# Substitutions in a Two-Helix Minibinder Against a Bacterial Response Regulator Domain

The target was a response regulatory domain-containing protein from Burkholderiales; the sequence used may be one domain of it.

Target sequence: MSNDSTPVTPAPLKVYLVEDSTVIRDNLIEALHETLPLELVGVASNEDALRAWLRAGNTACDLVIVDIFLDGGSGLGVLAARSEFNAPGRWVVLSNHATPEMRRKCAELGADAVFDKSNEIEALMLYCKRLAGIDAIGDARNSLEAAL

Starting design, a 76-residue minibinder and the first reference: MHRKPRLSKKTRRRFERILNKFFEARRRFRYARARSDSLSPEERFRRRRRLYQYREAFRFAFQIFLFIRRRLARRR

Modelled complex:
Amino acid sequence: MSNDSTPVTPAPLKVYLVEDSTVIRDNLIEALHETLPLELVGVASNEDALRAWLRAGNTACDLVIVDIFLDGGSGLGVLAARSEFNAPGRWVVLSNHATPEMRRKCAELGADAVFDKSNEIEALMLYCKRLAGIDAIGDARNSLEAAL
Amino acid sequence: MHRKPRLSKKTRRRFERILNKFFEARRRFRYARARSDSLSPEERFRRRRRLYQYREAFRFAFQIFLFIRRRLARRR
Repeated sequence: MSNDSTPVTPAPLKVYLVEDSTVIRDNLIEALHETLPLELVGVASNEDALRAWLRAGNTACDLVIVDIFLDGGSGLGVLAARSEFNAPGRWVVLSNHATPEMRRKCAELGADAVFDKSNEIEALMLYCKRLAGIDAIGDARNSLEAAL
Repeated sequence: MHRKPRLSKKTRRRFERILNKFFEARRRFRYARARSDSLSPEERFRRRRRLYQYREAFRFAFQIFLFIRRRLARRR
């Protein structure tokens, strides 16, 4: 009877954000909310807070967004926590200067992607939409509507 | 037919919030800059780092503002 023929509504993307600037944090969250269904499962302003969250056994997370430039520490140390805790989900880096060398170093530390804060906001949002399944669903519906 | 997209009340509030945060970040930047003259070398280094952080936050907020404007134009 209930064959779930209702329109597919993507489950909210569960995001953990590591960012110490309230301005950057709030603006990123607002952009994500405008772009896709979002569930913010946690926020850390430093490496210690993230590690505490992981140590508490939290596993319900699809995406961790790490700002490399953190007051009181390097975001690169945050990336090491992924393998140390065998943390699930995708881990992506935001960087002020995403040079080829920075991207390579982040990849060596286990980052799934790196985005430059000044010119790759669109790419970040598309990445998040793909993780949430939004683009695939939207594209199919748009193609059908165009055919009519 | 050139119709501007209708901005929902929710969308306009989001723009206003981003704009307000933009002005707040800029105000903090200007305030921090105005106070730099009497600081010790260690305090001056810390203040300069904080000015950089404010500047980057300002740039990011502006990029988000542009992103949302472009997205709303495309939704129409």

All structures and binding effects described here were computed, and none was measured.

## R17H with F60D

This variant carried two substitutions. In helix 1 of the binder, R17 formed a salt bridge with the target's E30. In helix 2, F60 packed against the target's I24, N27, L28, K117 and I121.

The predicted effect was strongly negative, and the reference stayed as it was. Neither new residue was placed with confidence, so there were no contacts to compare. Aspartate probably could not replace the greasy surface of phenylalanine, but the pair leaves the share of each substitution open.

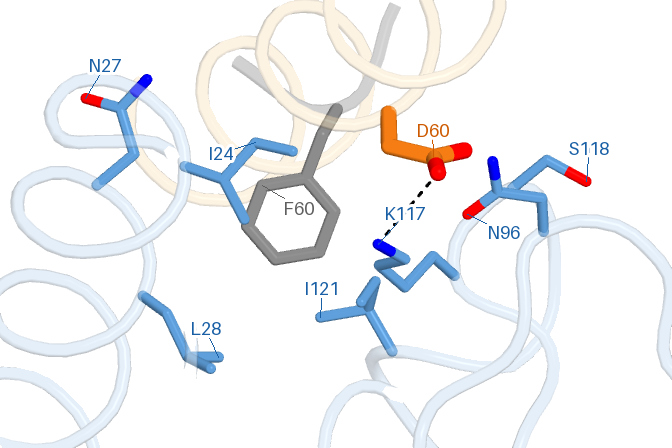
F60D in close-up, with the old side chain gray, the new one orange and target residues, including I24, L28 and I121, blue. Dashes in these pictures mark polar contacts in a single prediction; the description keeps to bonds found in a majority of the models.

## T11S

T11, near the start of helix 1, had no steady contact with the target. The substitution kept a hydroxyl group but removed a methyl group.

The variant was predicted to bind more tightly and became the new reference. S11 formed a hydrogen bond with the target's E34. Nearby, the binder's R14 gained a salt bridge with E30 and packed on H33 and E34. The smaller side chain may have allowed a closer approach here.

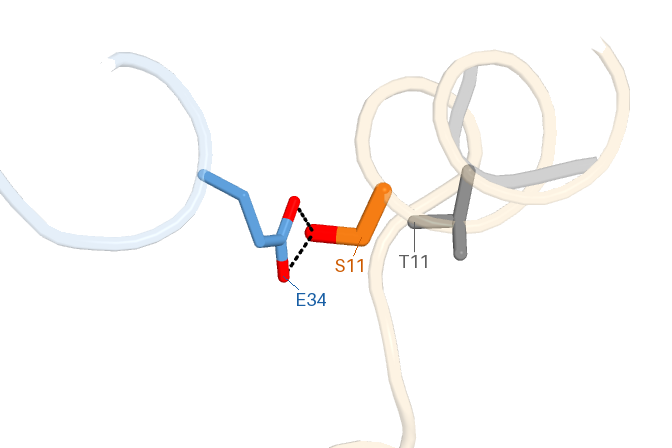
T11S in close-up, with the target's E34.

## K21R with Q63T

Two substitutions were made together. K21, in helix 1, formed a salt bridge with the target's D26. Q63, in helix 2, packed on the target's S118.

The pair made a better predicted binder and was carried forward. R21 packed on D26 and N27 and paired with E30 instead, while T63 packed on I121. The binder's R71 lost its salt bridge with E34. Arginine kept the positive charge beside acidic residues, which plausibly helped, though the gain cannot be divided between the two changes.

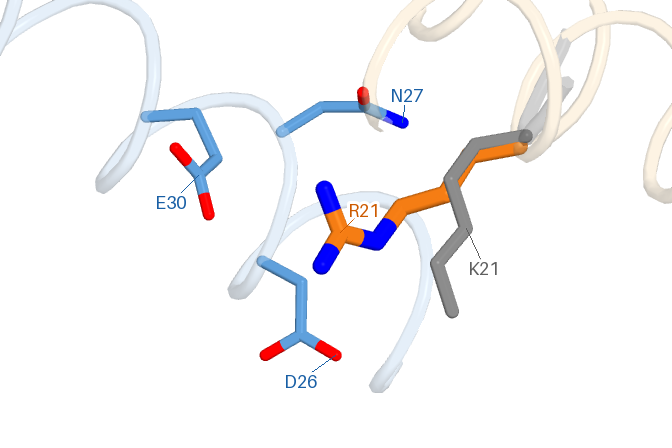
K21R in close-up, with the target's D26, N27 and E30.

## I64Q

I64, in the middle of helix 2, packed on the target's N27, A31 and I121. Glutamine is similar in length but carries a polar amide.

The modelled interaction became much weaker, and the reference was kept. Q64 had no reliable placement. A likely reason is that a polar group is poorly suited to a site lined partly by the nonpolar A31 and I121.

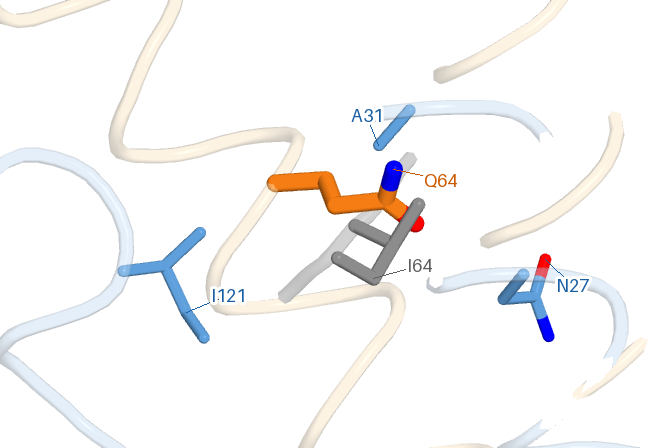
I64Q in close-up, with the target's N27, A31 and I121.

## A61V

A61, also in helix 2, made only marginal contact with the target's V23 and N27. Valine added bulk without adding polarity.

This was a far poorer predicted binder, so the reference did not change. V61 did pack on N27, but the neighboring I64 lost its contact with the target's I121. The added bulk may have disturbed the packing around it.

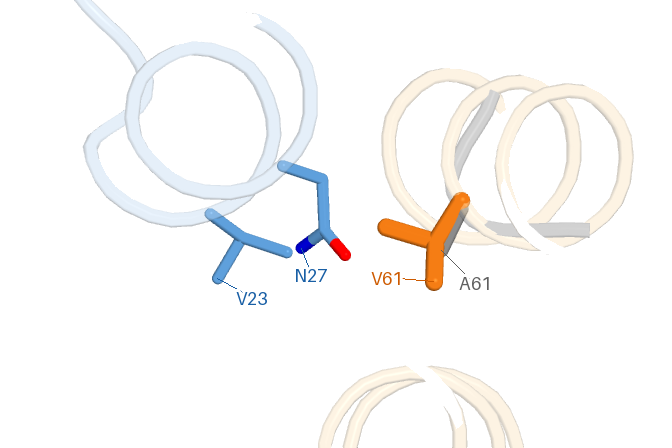
A61V in close-up, with the target's V23 and N27.

## A61L with R70E

Here A61 was replaced by a larger nonpolar residue, while R70, further along helix 2, had its charge reversed. A61 made slight contact with V23 and N27, and R70 formed a salt bridge with the target's E122.

The predicted effect was again strongly negative, leaving the reference in place. Neither new side chain was confidently positioned. Glutamate would be expected to repel E122, and leucine is bulkier still than valine, but the variant does not show which change mattered more.

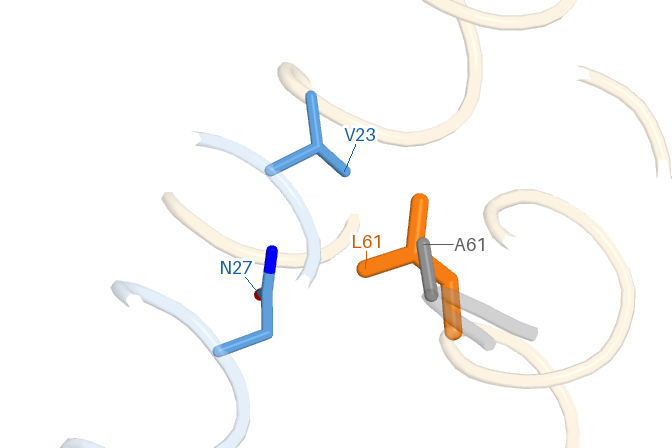
A61L in close-up, with the target's V23 and N27.

## Q53T

Q53, near the start of helix 2, formed a hydrogen bond with the target's D71. Threonine is shorter, though still polar.

Predicted binding was essentially unchanged, and the reference was retained. T53 made no steady contact with the target, so the hydrogen bond from Q53 apparently contributed little to the prediction.

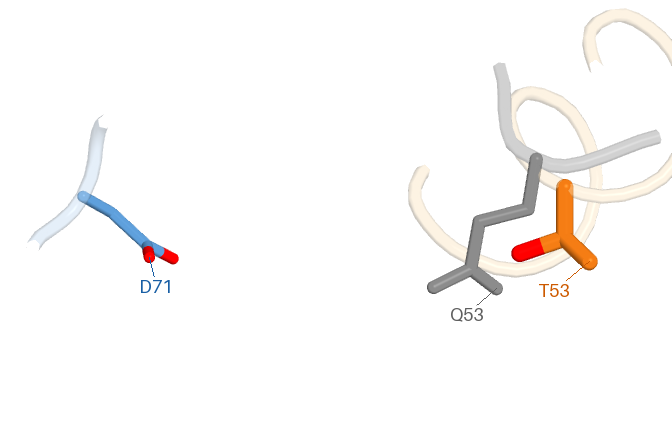
Q53T in close-up, with the target's D71.

## R21F

This substitution returned to position 21 in helix 1, where R21 now packed on the target's D26 and N27 and formed a salt bridge with E30. Phenylalanine replaced the charge with an aromatic ring.

The variant was predicted to bind more weakly, and the reference stood. F21 had no steady contact with the target. S11 lost its hydrogen bond to E34, and R14 lost both a hydrogen bond to the backbone of E30 and its packing on H33. New contacts from A57 to I24 and from I68 to E30 did not offset this. An uncharged ring cannot pair with the acidic residues here, which probably explains much of the loss.

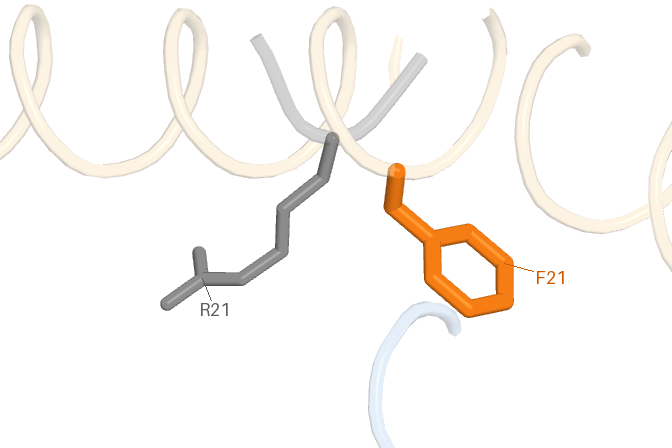
R21F in close-up, with the old binder laid onto the new pose and no target residue close enough to be drawn.

## I68W with L72R

Both positions lie toward the end of helix 2. I68 packed on the target's A31 and E34, while L72 had only marginal contact with E34.

The modelled interaction weakened greatly, and the reference was unchanged. W68 kept its packing on E34 but lost A31, R72 found no steady partner, and I64 lost its contact with I121. The large tryptophan may have fitted poorly beside the small A31, but a contribution from L72R cannot be excluded.

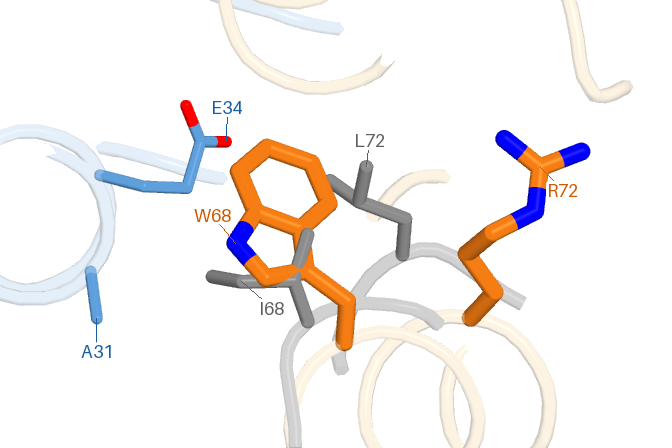
I68W and L72R in close-up, with the target's A31 and E34.

## F60D alone

Aspartate was placed at position 60 again, this time without a second substitution. F60 still packed on the target's I24, N27, L28, K117 and I121.

On its own, the change made a far poorer predicted binder, and the reference remained. D60 had no dependable pose. The site is largely nonpolar, so a small charged side chain was probably a bad match. The earlier loss with R17H therefore needed no contribution from position 17, although none is ruled out.

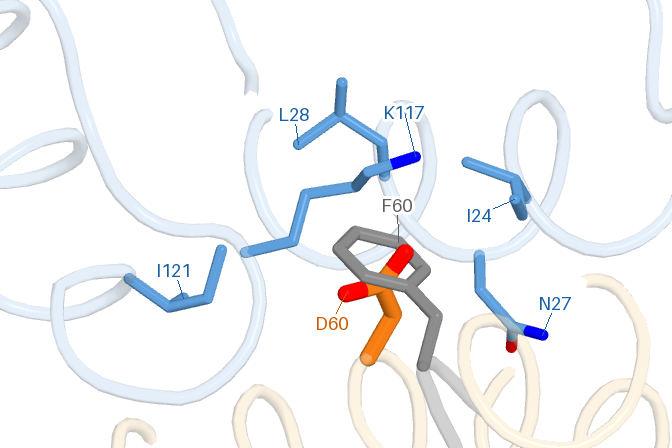
F60D in close-up, with the variant laid onto the earlier design's pose and the target's I24, N27, L28, K117 and I121 shown.

## A61G

Position 61 was next made smaller. A61 still made only slight contact with the target's V23 and N27.

The predicted effect was strongly negative, and the reference was kept. G61 retained a faint contact with N27, and the binder's R21 even gained a hydrogen bond to that residue. These contacts do not explain the size of the loss. Glycine is smaller and more flexible than alanine, which may have loosened the helix.

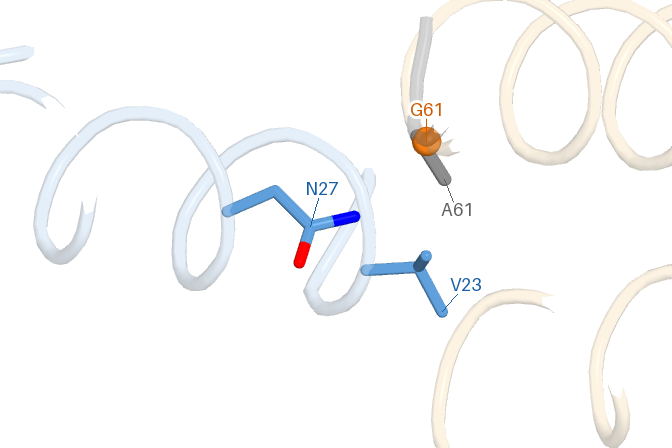
A61G in close-up, with the target's V23 and N27.

## I18R with F60L

I18, in helix 1, packed on the target's E30. F60, in helix 2, had the same broad packing as before, and leucine kept its nonpolar character but not its ring.

The pair was predicted to bind much more weakly, so the reference did not move. Neither new residue was placed reliably. Leucine may fill the site less fully than phenylalanine, but the effect of I18R could not be separated from it.

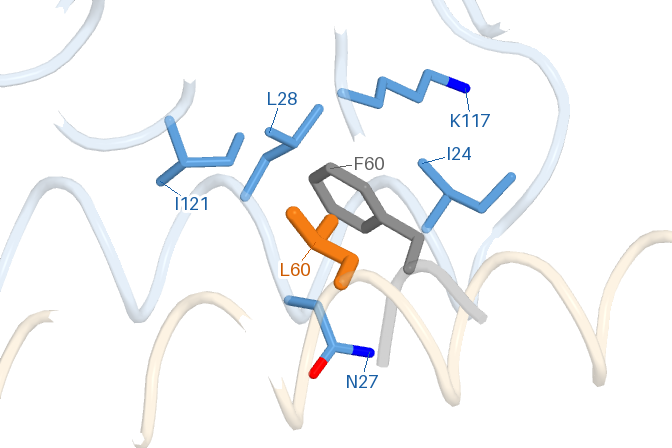
F60L in close-up, with the target's I24, N27, L28, K117 and I121.

## R74A

R74 sits in the loop after helix 2. It had paired with the target's E122 in the starting design, but had no steady contact in the current reference.

Removing its long, charged side chain left predicted binding about the same, and the reference was retained. A74 had no steady contact either, which is consistent with the lack of effect.

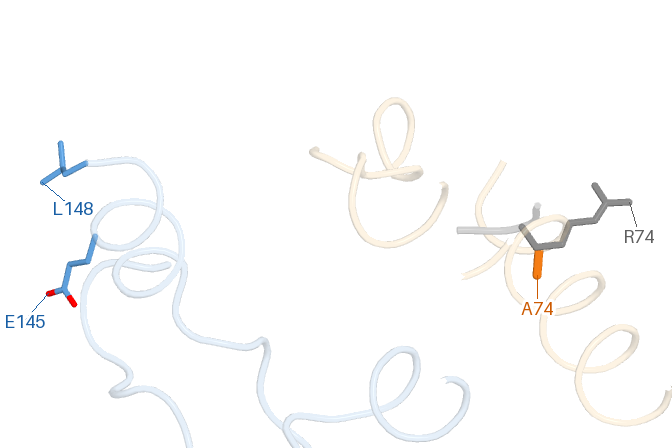
R74A in close-up, with the target's E145 and L148.

## A57D

A57, one helical turn before A61, packed on the target's V23. Aspartate introduced a negative charge and a group able to form hydrogen bonds.

The predicted effect was positive, and the variant became the reference. D57 kept the packing on V23 and added a hydrogen bond to the target's S21. That polar partner probably made aspartate useful here.

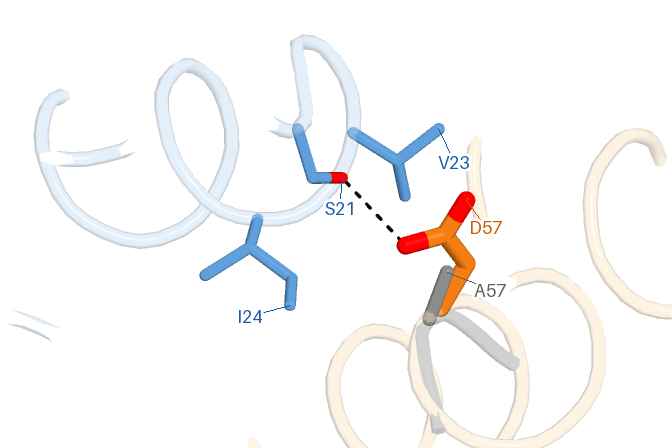
A57D in close-up, with the target's S21, V23 and I24.

## R14W

In helix 1, R14 formed salt bridges with the target's E30 and E34, made a hydrogen bond to the backbone of E30, and packed on E30, H33 and E34. Tryptophan offered a large aromatic surface without the charge.

It was a poorer predicted binder, and the reference stayed. W14 formed a hydrogen bond with E30 and packed on E30 and E34, but lost H33 and both salt bridges. S11 also lost its hydrogen bond to E34, and R21 its packing on D26. The missing positive charge is the likeliest reason.

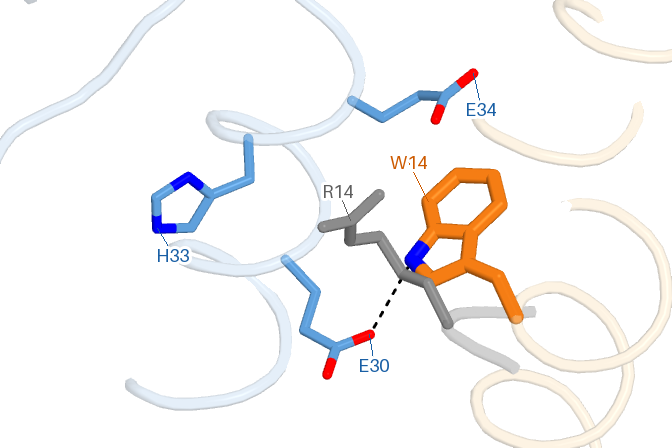
R14W in close-up, with the target's E30, H33 and E34.

## F60D with D57 present

The same substitution at position 60 was then tried in the reference carrying D57. There, F60 packed on the target's L94 as well as I24, N27, L28, K117 and I121.

The modelled interaction again became far weaker, and the reference was not replaced. D60 could not be placed confidently. The changed background did not make this site suitable for a charged residue, presumably because its surroundings remained largely nonpolar.

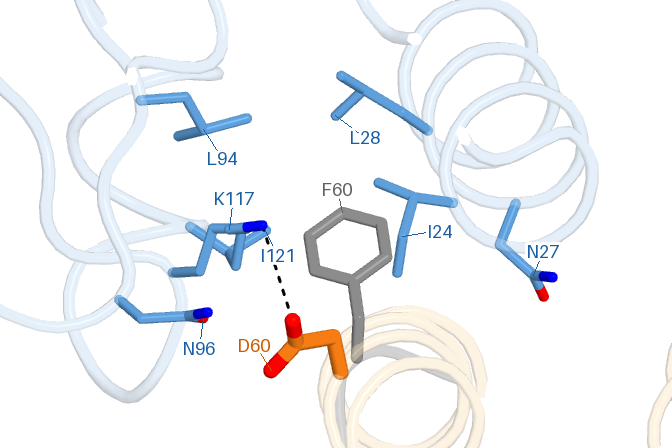
F60D in close-up, with target residues including I24, L28, L94 and I121.

## The final design

The best design overall combined T11S, K21R, Q63T and A57D. It was predicted to bind far more tightly than the starting design, with a confidently modelled interface.

Final design: MHRKPRLSKKSRRRFERILNRFFEARRRFRYARARSDSLSPEERFRRRRRLYQYREDFRFAFTIFLFIRRRLARRR

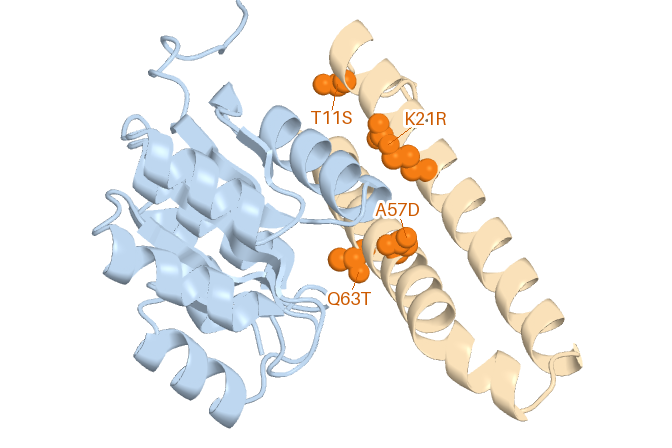
The whole final complex, with the target pale blue, the binder pale orange and the side chains that differ from the start shown as orange spheres.

## What this target wants from a binder

The predictions favor a nonpolar core on helix 2. Position 60 carries much of it and favors phenylalanine, packed among the target's I24, N27, L28, L94, K117 and I121. Aspartate there brought a large predicted loss each time; leucine was tried only alongside I18R, so its own effect is uncertain. Position 64 favors isoleucine over polar glutamine. F67 packs on A31, I121, E122 and M125, but was never varied.

Position 61 favors alanine: valine and glycine each brought a large predicted loss, even though alanine itself barely meets the target.

Helix 1 faces the acidic D26, E30 and E34. Positive charge is favored at positions 14 and 21, where aromatic replacements did worse. Arginine in place of lysine at 21 came with Q63T, so its separate benefit is unproven. Small polar contacts also helped: serine at 11 reaching E34, and aspartate at 57 reaching S21.

Positions 53 and 74 tolerated the changes tried. Those at 17, 18, 68, 70 and 72 were tested only in pairs, so they support caution rather than firm rules. Above all, the predictions advise against placing charge at position 60, polarity at 64, or a different size of side chain at 61.